# Swaps in a nanobody against HypA

The target is hydrogenase maturation factor HypA from the PVC group.

Target sequence: MHEVSICQSVIESLYRELSCRNIPPQRVTRVVLAVGALRQVVPDFMQEAFRMLTRDTELDHCELELKIVPVSLECSHCRRTFPCERPTFQCPGCGSEEIMIRGGDGIALESISVETGHPGEEDGRCDA

Starting nanobody, numbered sequentially: QVQLVESGGGLVQAGGSLRLSCAASGIISSIYGMGWYRQAPGKERELVAGIFSSSGFTYYADSVKGRFTISRDNAKNTVYLQMNSLKPEDTAVYYCAAGPGNFLGEKYWGQGTQVTVSS

In silico complex, binder last:
């Protein structure tokens, strides 16, 4: 299942961040995942997959929050960025048809919440 | 289904080393990660180290970081735990685990192998 594979990758990314920051997984309470709208994930399936993979593990108490990132476009001509409200092939500023996707096509681990601590603590040991 | 067989445990003096092995057999494609847990008398089972099948990324508990090394031999479907600079608090039954989620879960467990570190 597509959502299960995504969640497996998310969990691996989470452990990389925790290892780098020396945060025990048991302290993680919430993970915010930014998911591009073009990925077309089903939020309920994502939640179910995450719970299935984390139950009875160190992440049993960790909640997944999904943040859907809308499609964002950029004109190659004038560099204006604009939302994709309809299928459009023209920049609203200059009329160019040279349009690229700037956002809404990826998946990223946006934040990690921990008990009593801060995500993104001191670094210098964690260079991605 | 998957079968896990541990070996390599024993008695060792503090400061010594041991190498644990875990051989996996069966439906290996159902395993996303493998790892080691330990349980000391009167304590809960805790994660020690793990390795992801896809990337080979390794994870270590803080208490063993720098002293223990997990590795994998894909040809033998075997995961190793090299334990150096052993301390009496490392005394526990060590369990190999494997799962379809993270290597930390719990789906398949070995029988356990005793590691005893004397002072």
């Amino acid at each position: 299942m597509h959502e299960v594979s995504i969640c497996q990758s998310v969990i691996e990314s989470l452990y990389r961040e925790l290892s780098c920051r020396n945060i025990p997984p048991q302290r993680v309470t919430r993970v915010v995942l930014a998911v591009g709208a073009l990925r077309q994930v089903v939020p309920d399936f994502m939640q179910e997959a995450f719970r299935m993979l984390t139950r009875d593990t160190e992440l049993d108490h960790c909640e997944l929050e999904l943040k859907i990132v809308p499609v964002s476009l950029e004109c190659s001509h004038c560099r204006r960025t604009f939302p994709c409200e309809r299928p459009t092939f023209q920049c609203p500023g200059c009329g160019s048809e040279e349009i690229m996707i700037r956002g809404g096509d990826g998946i990223a681990l946006e934040s990690i919440s921990v008990e009593t601590g801060h995500p993104g603590e001191e670094d210098g040991r964690c260079d991605a | 289904q998957v079968q896990l067989v541990e070996s390599g445990g024993g008695l060792v003096q503090a400061g010594g080393s041991l190498r644990l092995s875990c051989a996996a057999s069966g439906i290996i494609s159902s395993i996303y990660g493998m790892g080691w847990y330990r349980q000391a008398p009167g304590k809960e089972r805790e994660l020690v180290a793990g390795i992801f099948s896809s990337s080979g990324f390794t994870y270590y508990a803080d208490s063993v970081k720098g002293r223990f090394t997990i590795s994998r031999d894909n040809a033998k479907n075997t995961v190793y735990l090299q334990m150096n600079s052993l301390k009496p608090e490392d005394t526990a039954v060590y369990y190999c685990a494997a799962g379809p989620g993270n290597f930390l879960g719990e789906k398949y467990w070995g029988q356990g192998t005793q590691v005893t570190v004397s002072s």

All structures and changes in binding described here come from computation, not measurement.

## Gly101Asp + Gly105Asp

In the binder's CDR3 loop, Gly101 grazes target Gln8 and Leu53, and Gly105 grazes target Thr57. Computed binding goes down, so the starting design remains the incumbent. The mutant has no reliable pose; charged side chains may fit poorly where glycine sits.

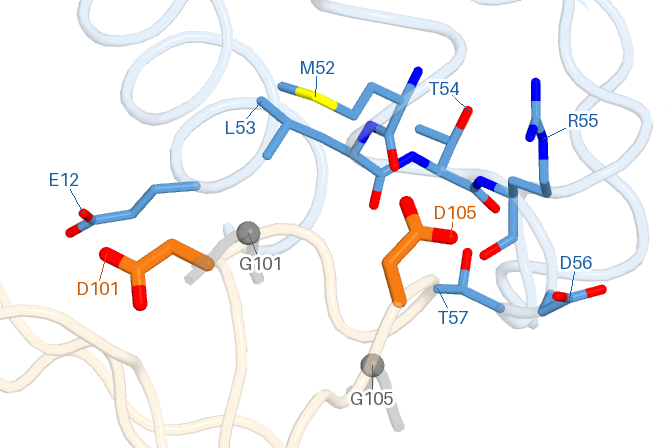
Gly101Asp + Gly105Asp on the incumbent's pose near target Leu53 and Thr57, with old side chains gray, new ones orange and target residues blue. The close-ups each come from a single predicted structure, whose polar contacts are dashed; the text counts only contacts that most of the models share.

## Ser55Gln + Gly105Arg

Binder Ser55, in CDR2, hydrogen-bonds to target Glu12 and Arg16, while binder Gly105 brushes target Thr57. Predicted affinity is lower, and neither swap stays. Placement is uncertain, but glutamine may be too long to reproduce serine's bonds, or arginine may crowd CDR3.

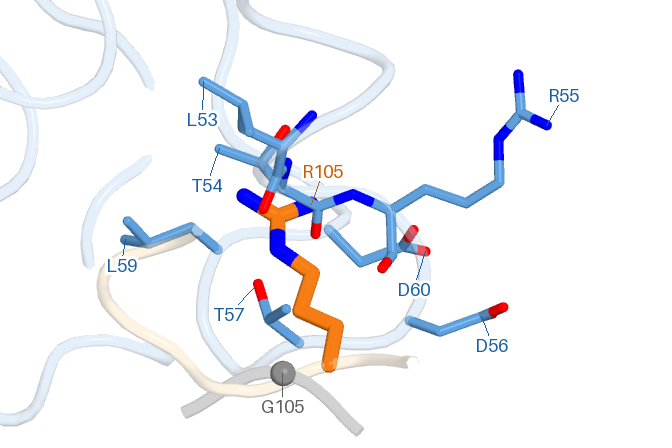
Gly105Arg on the incumbent's pose, beside target Asp56 and Thr57.

## Phe52Asn + Gly105Ser

CDR2's Phe52 rests against Glu12 and Tyr15 on a target helix, and binder Gly105 skims target Thr57. This mutant is inferior by the score and is dropped. No dependable pose emerges, plausibly because asparagine cannot cover the helix as a ring does.

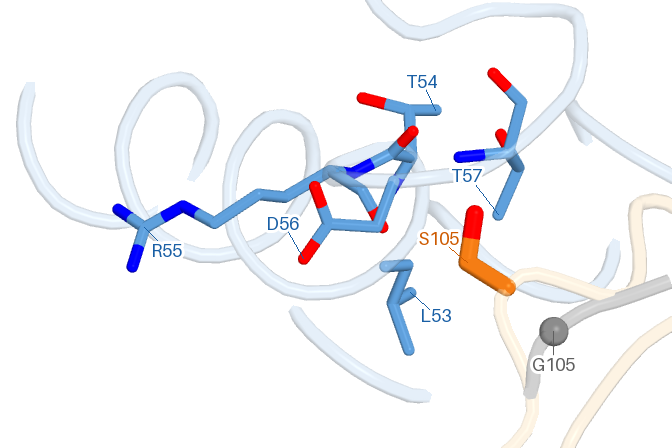
Gly105Ser on the incumbent's pose, along target Leu53 to Thr57.

## Phe52Lys + Glu106Gln

Binder Phe52 again gives up its ring against target Glu12 and Tyr15; CDR3's Glu106 has no lasting target contact. The pair is predicted to diminish binding, and the incumbent stands. The mutant cannot be placed reliably, which suggests that a positive charge near Glu12 does not replace aromatic packing.

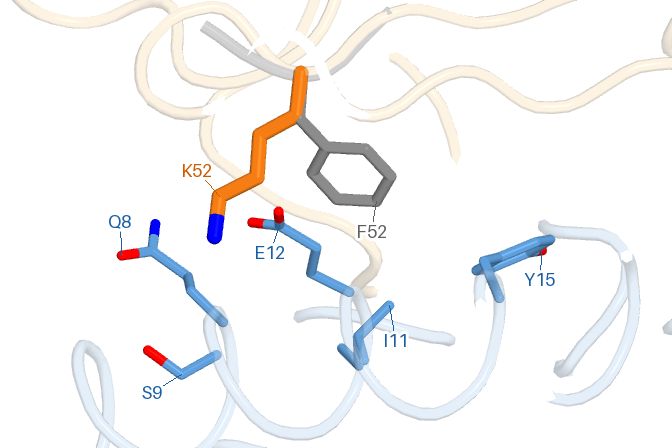
Phe52Lys on the incumbent's pose, facing target Glu12 and Tyr15.

## Leu104Gly + Lys107Arg

In CDR3, Leu104 leans on target Tyr15, while Lys107 makes no persistent contact. Computed binding goes up sharply, and this mutant becomes the incumbent.

Gly104 only grazes target Thr57, and Arg107 has no steady partner. Elsewhere, binder Pro100 now packs against target Leu53, and binder Asn102 hydrogen-bonds to target Tyr15 and rests on Thr57, though binder Ser55 loses its bond to target Arg16. Trading leucine for flexible glycine may let the loop settle closer, but neither swap is tested alone.

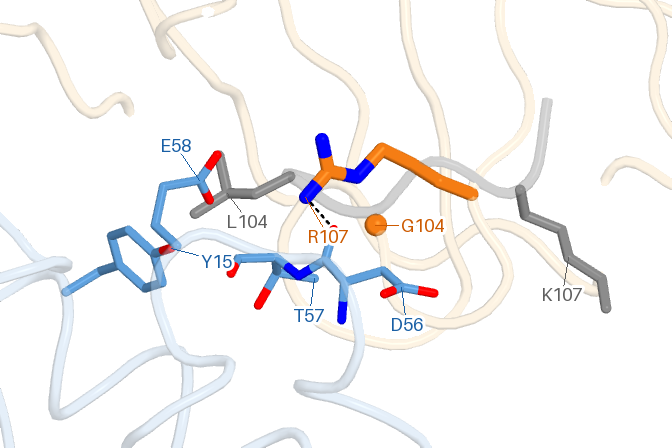
Leu104Gly + Lys107Arg with target Tyr15, Asp56, Thr57 and Glu58.

## Phe57Ile + Arg107Lys

CDR2's Phe57 lies against target Tyr15 and Arg16, and binder Arg107, without a steady contact, reverts to lysine. Predicted affinity is much lower, so both swaps are discarded. The pose is unresolved. Branched isoleucine may substitute poorly for a flat ring, and the reversion may also cost something.

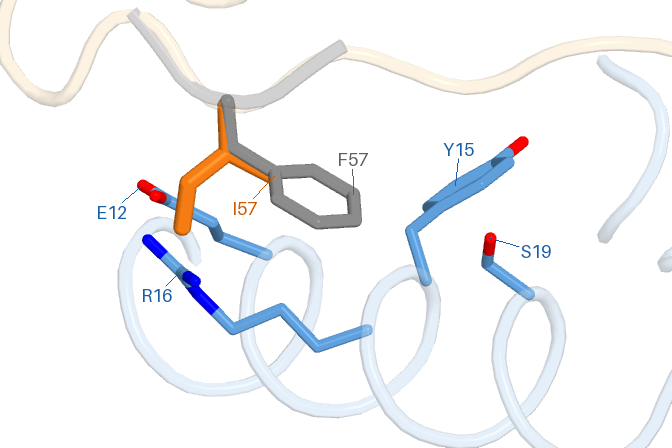
Phe57Ile on the incumbent's pose, near target Tyr15 and Arg16.

## Asn102Leu + Phe103Tyr

Binder Asn102 hydrogen-bonds to and packs against target Tyr15 and Thr57, and its neighbor Phe103 also meets Tyr15. By the score, the mutant is far inferior to the incumbent. It has no trustworthy pose. Leucine's side chain cannot form asparagine's hydrogen bonds, a likely cost, though tyrosine's added hydroxyl could matter too.

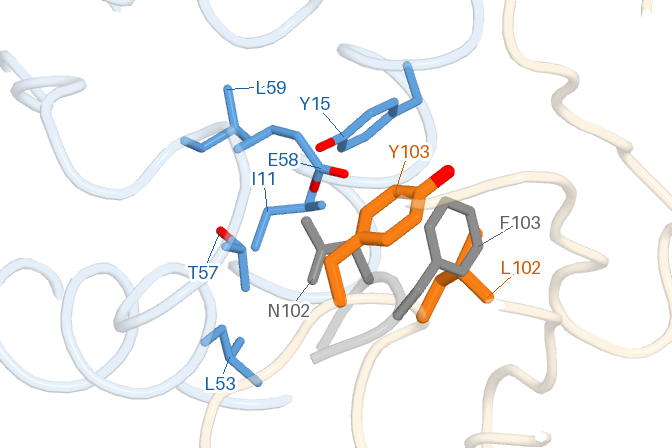
Asn102Leu + Phe103Tyr with target Ile11, Tyr15 and Thr57.

## Tyr32Phe + Phe57Met

CDR1's Tyr32 sits against target Gln8 and hydrogen-bonds to Glu12; binder Phe57 covers target Tyr15 and Arg16. Computed binding goes down, leaving the incumbent in place. Phe32 keeps the Gln8 contact but lacks the hydroxyl for Glu12, while Met57 retains the old ring's partners. The lost bond or less snug packing could be responsible.

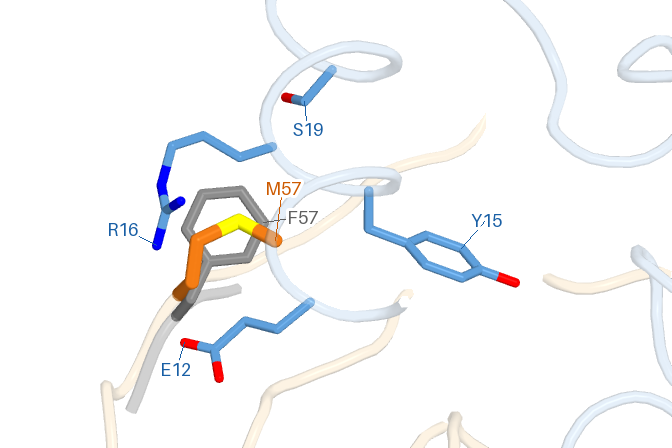
Phe57Met beside target Tyr15 and Arg16.

## Gly101His + Phe103Val

Binder Gly101 lightly touches target Leu53, and binder Phe103 rests on target Tyr15. These swaps are predicted to diminish binding greatly and are set aside. With no reliable placement, crowding by histidine and reduced coverage of Tyr15 by valine remain conjectures.

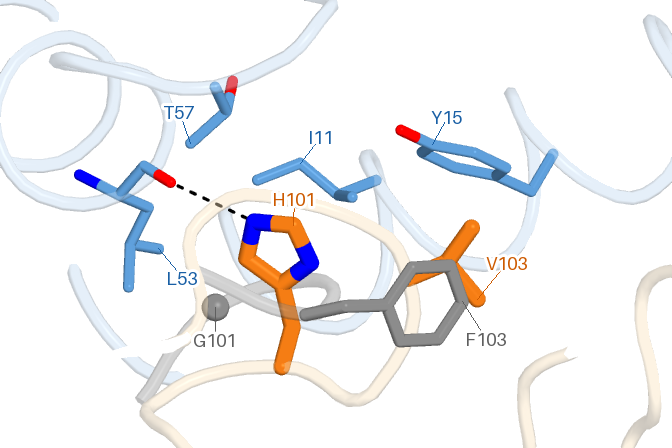
Gly101His + Phe103Val with target Tyr15 and Leu53.

## Phe52Asn + Gly104Pro

Binder Phe52 lies over target Glu12 and Tyr15, and binder Gly104 brushes target Thr57. Predicted affinity is far lower, and the incumbent holds.

The nanobody docks differently. Its Asn52 hydrogen-bonds to target Glu3 and the Gln40 backbone and contacts Val42 and Phe45, while its Pro104 meets target Glu85. Removing the ring while stiffening CDR3 probably undermines the original fit.

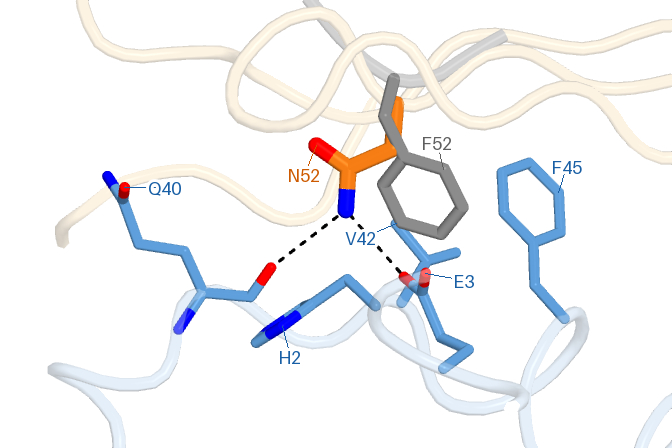
Phe52Asn near target Glu3, Gln40, Val42 and Phe45, with the old binder laid onto the new pose.

## Phe57Met + Asn102Ser

Binder Phe57 contacts target Tyr15 and Arg16, and binder Asn102 bonds to target Tyr15 and Thr57. The result is inferior by the score and is not kept. Met57 packs against target Glu12, Tyr15 and Arg16, but Ser102 only skims target Ile11, Tyr15 and Thr57. Serine seems too short for asparagine's bonds, although methionine may share the blame.

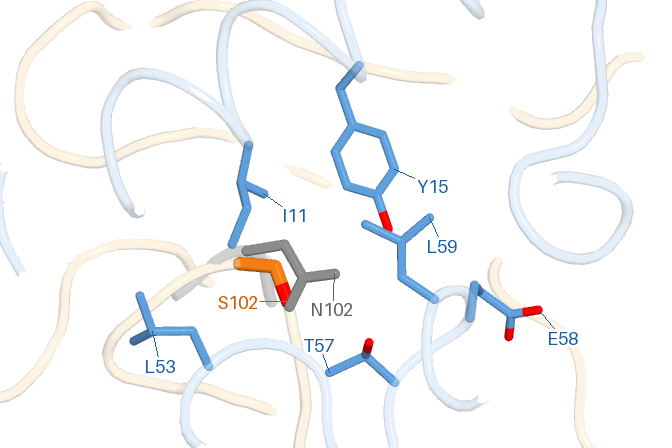
Asn102Ser among target Ile11, Tyr15 and Thr57.

## Phe52Ser + Gly104Pro

The swaps replace binder Phe52, against target Glu12 and Tyr15, and binder Gly104, just reaching target Thr57. Computed binding goes down steeply, and the incumbent stays. No convincing pose appears. Serine presumably leaves the helix uncovered, and proline may restrict the loop.

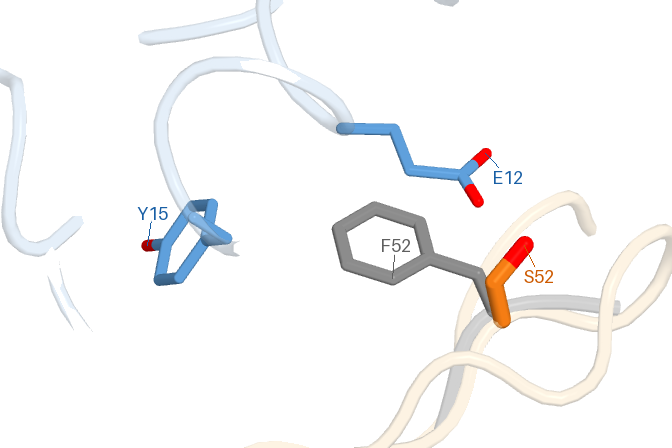
Phe52Ser on the incumbent's pose, with target Glu12 and Tyr15.

## Phe52Ser + Ser55Tyr

Both CDR2 residues engage target Glu12: Ser55 through a hydrogen bond, Phe52 through packing that extends to target Tyr15. The mutant is rejected with much lower predicted affinity. Its placement is uncertain. Every mutant lacking Phe52 has lost ground, which implicates the ring, though each carries another swap.

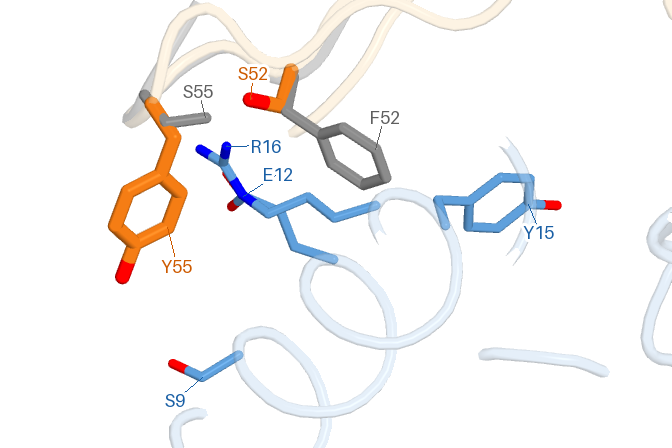
Phe52Ser + Ser55Tyr on the incumbent's pose, near target Glu12, Tyr15 and Arg16.

## Tyr32Trp + Gly33Arg

In CDR1, Tyr32 contacts target Gln8 and bonds to Glu12, while Gly33 has no stable partner. The pair is predicted to boost binding and is carried forward.

Trp32 spreads across target Gln8, Ile11 and Leu53, and Arg33 hydrogen-bonds to the Leu53 backbone. The pose shifts: binder Tyr59 leaves target Ser19 and Pro25, and binder Lys65 loses its bond to the Ser19 backbone. Broader hydrophobic contact and the new bond together appear to outweigh these losses and that of tyrosine's bond.

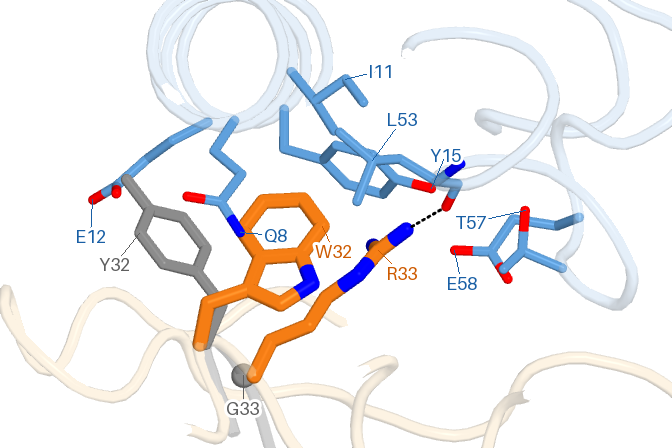
Tyr32Trp + Gly33Arg with target Gln8, Ile11 and Leu53.

## Asn102Gln + Gly105Asp

In the shifted pose, binder Asn102 only grazes target Gln8, and binder Gly105 brushes target Met52. This mutant is far inferior by the score, so the incumbent remains. It lacks a reliable pose, and such light contacts explain little. The loop may need glycine's small size or flexibility at 105.

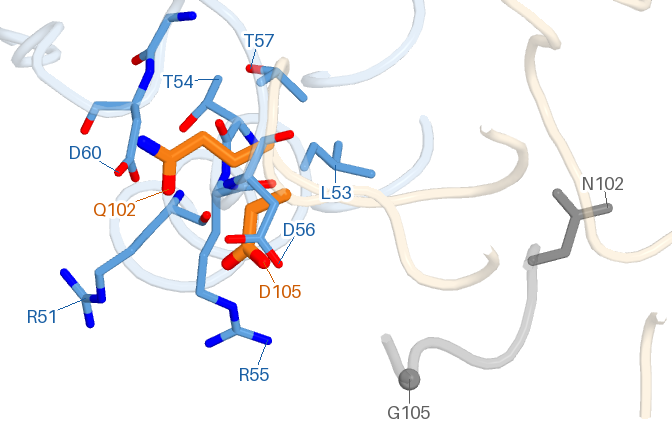
Asn102Gln + Gly105Asp on the incumbent's pose, near target Leu53, Asp56 and Thr57.

## Pro100Ser + Glu106Arg

CDR3's Pro100 presses against target Leu53, while its Glu106 has no lasting contact. Predicted affinity is higher, and both swaps are kept. Ser100 merely skims Leu53 and Arg106 finds no steady partner, so these contacts do not explain the gain. A freer backbone, or charge better suited to target Asp56 and Glu58, might contribute.

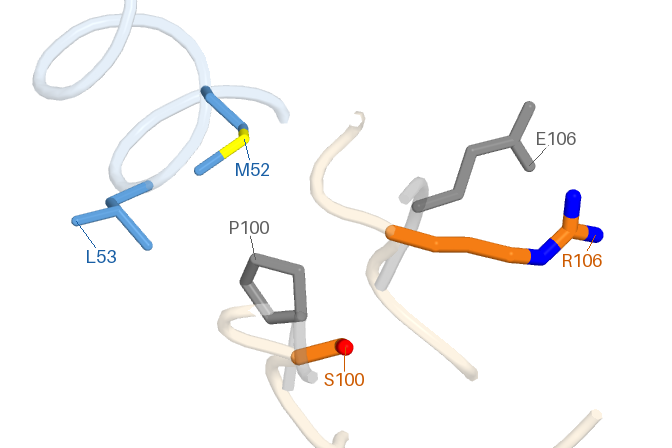
Pro100Ser + Glu106Arg with target Met52 and Leu53.

## Tyr32Trp + Gly33Arg + Pro100Ser + Leu104Gly + Glu106Arg + Lys107Arg

The best design overall: QVQLVESGGGLVQAGGSLRLSCAASGIISSIWRMGWYRQAPGKERELVAGIFSSSGFTYYADSVKGRFTISRDNAKNTVYLQMNSLKPEDTAVYYCAAGSGNFGGRRYWGQGTQVTVSS

Its predicted affinity is far higher than the starting nanobody's, and its interface is modelled with confidence.

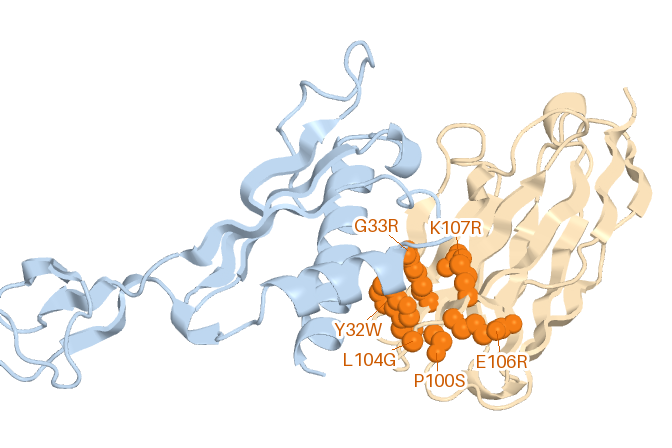
The final complex, with the target pale blue, the binder pale orange and side chains that differ from the start as orange spheres.

## What HypA wants from a binder

The predictions favor aromatic side chains along the target's helical face. Binder Trp32 covers target Gln8, Ile11 and Leu53; binder Phe52 covers Ile11, Glu12 and Tyr15; and binder Phe57 and Tyr59 also meet Tyr15, with Phe57 reaching target Arg16.

Around these rings they favor hydrogen-bonding side chains. From binder to target, Arg33 bonds to the Leu53 backbone, Ser55 to Glu12, Lys65 to Asn22, and Tyr37 to Glu58, which binder Leu47 also touches. Binder Arg107, initially unengaged, ends up bonding to the target's Asp56 backbone and lying against Asp56 and Thr57.

In CDR3, they favor glycine at 101, 104 and 105, and Ser100 together with Arg106. They disfavor replacing binder Phe52 with polar or charged residues, removing the Phe57 ring, enlarging Ser55, and the substitutions tried at Asn102 and Phe103. Because all swaps come in pairs, each single-position preference remains an inference.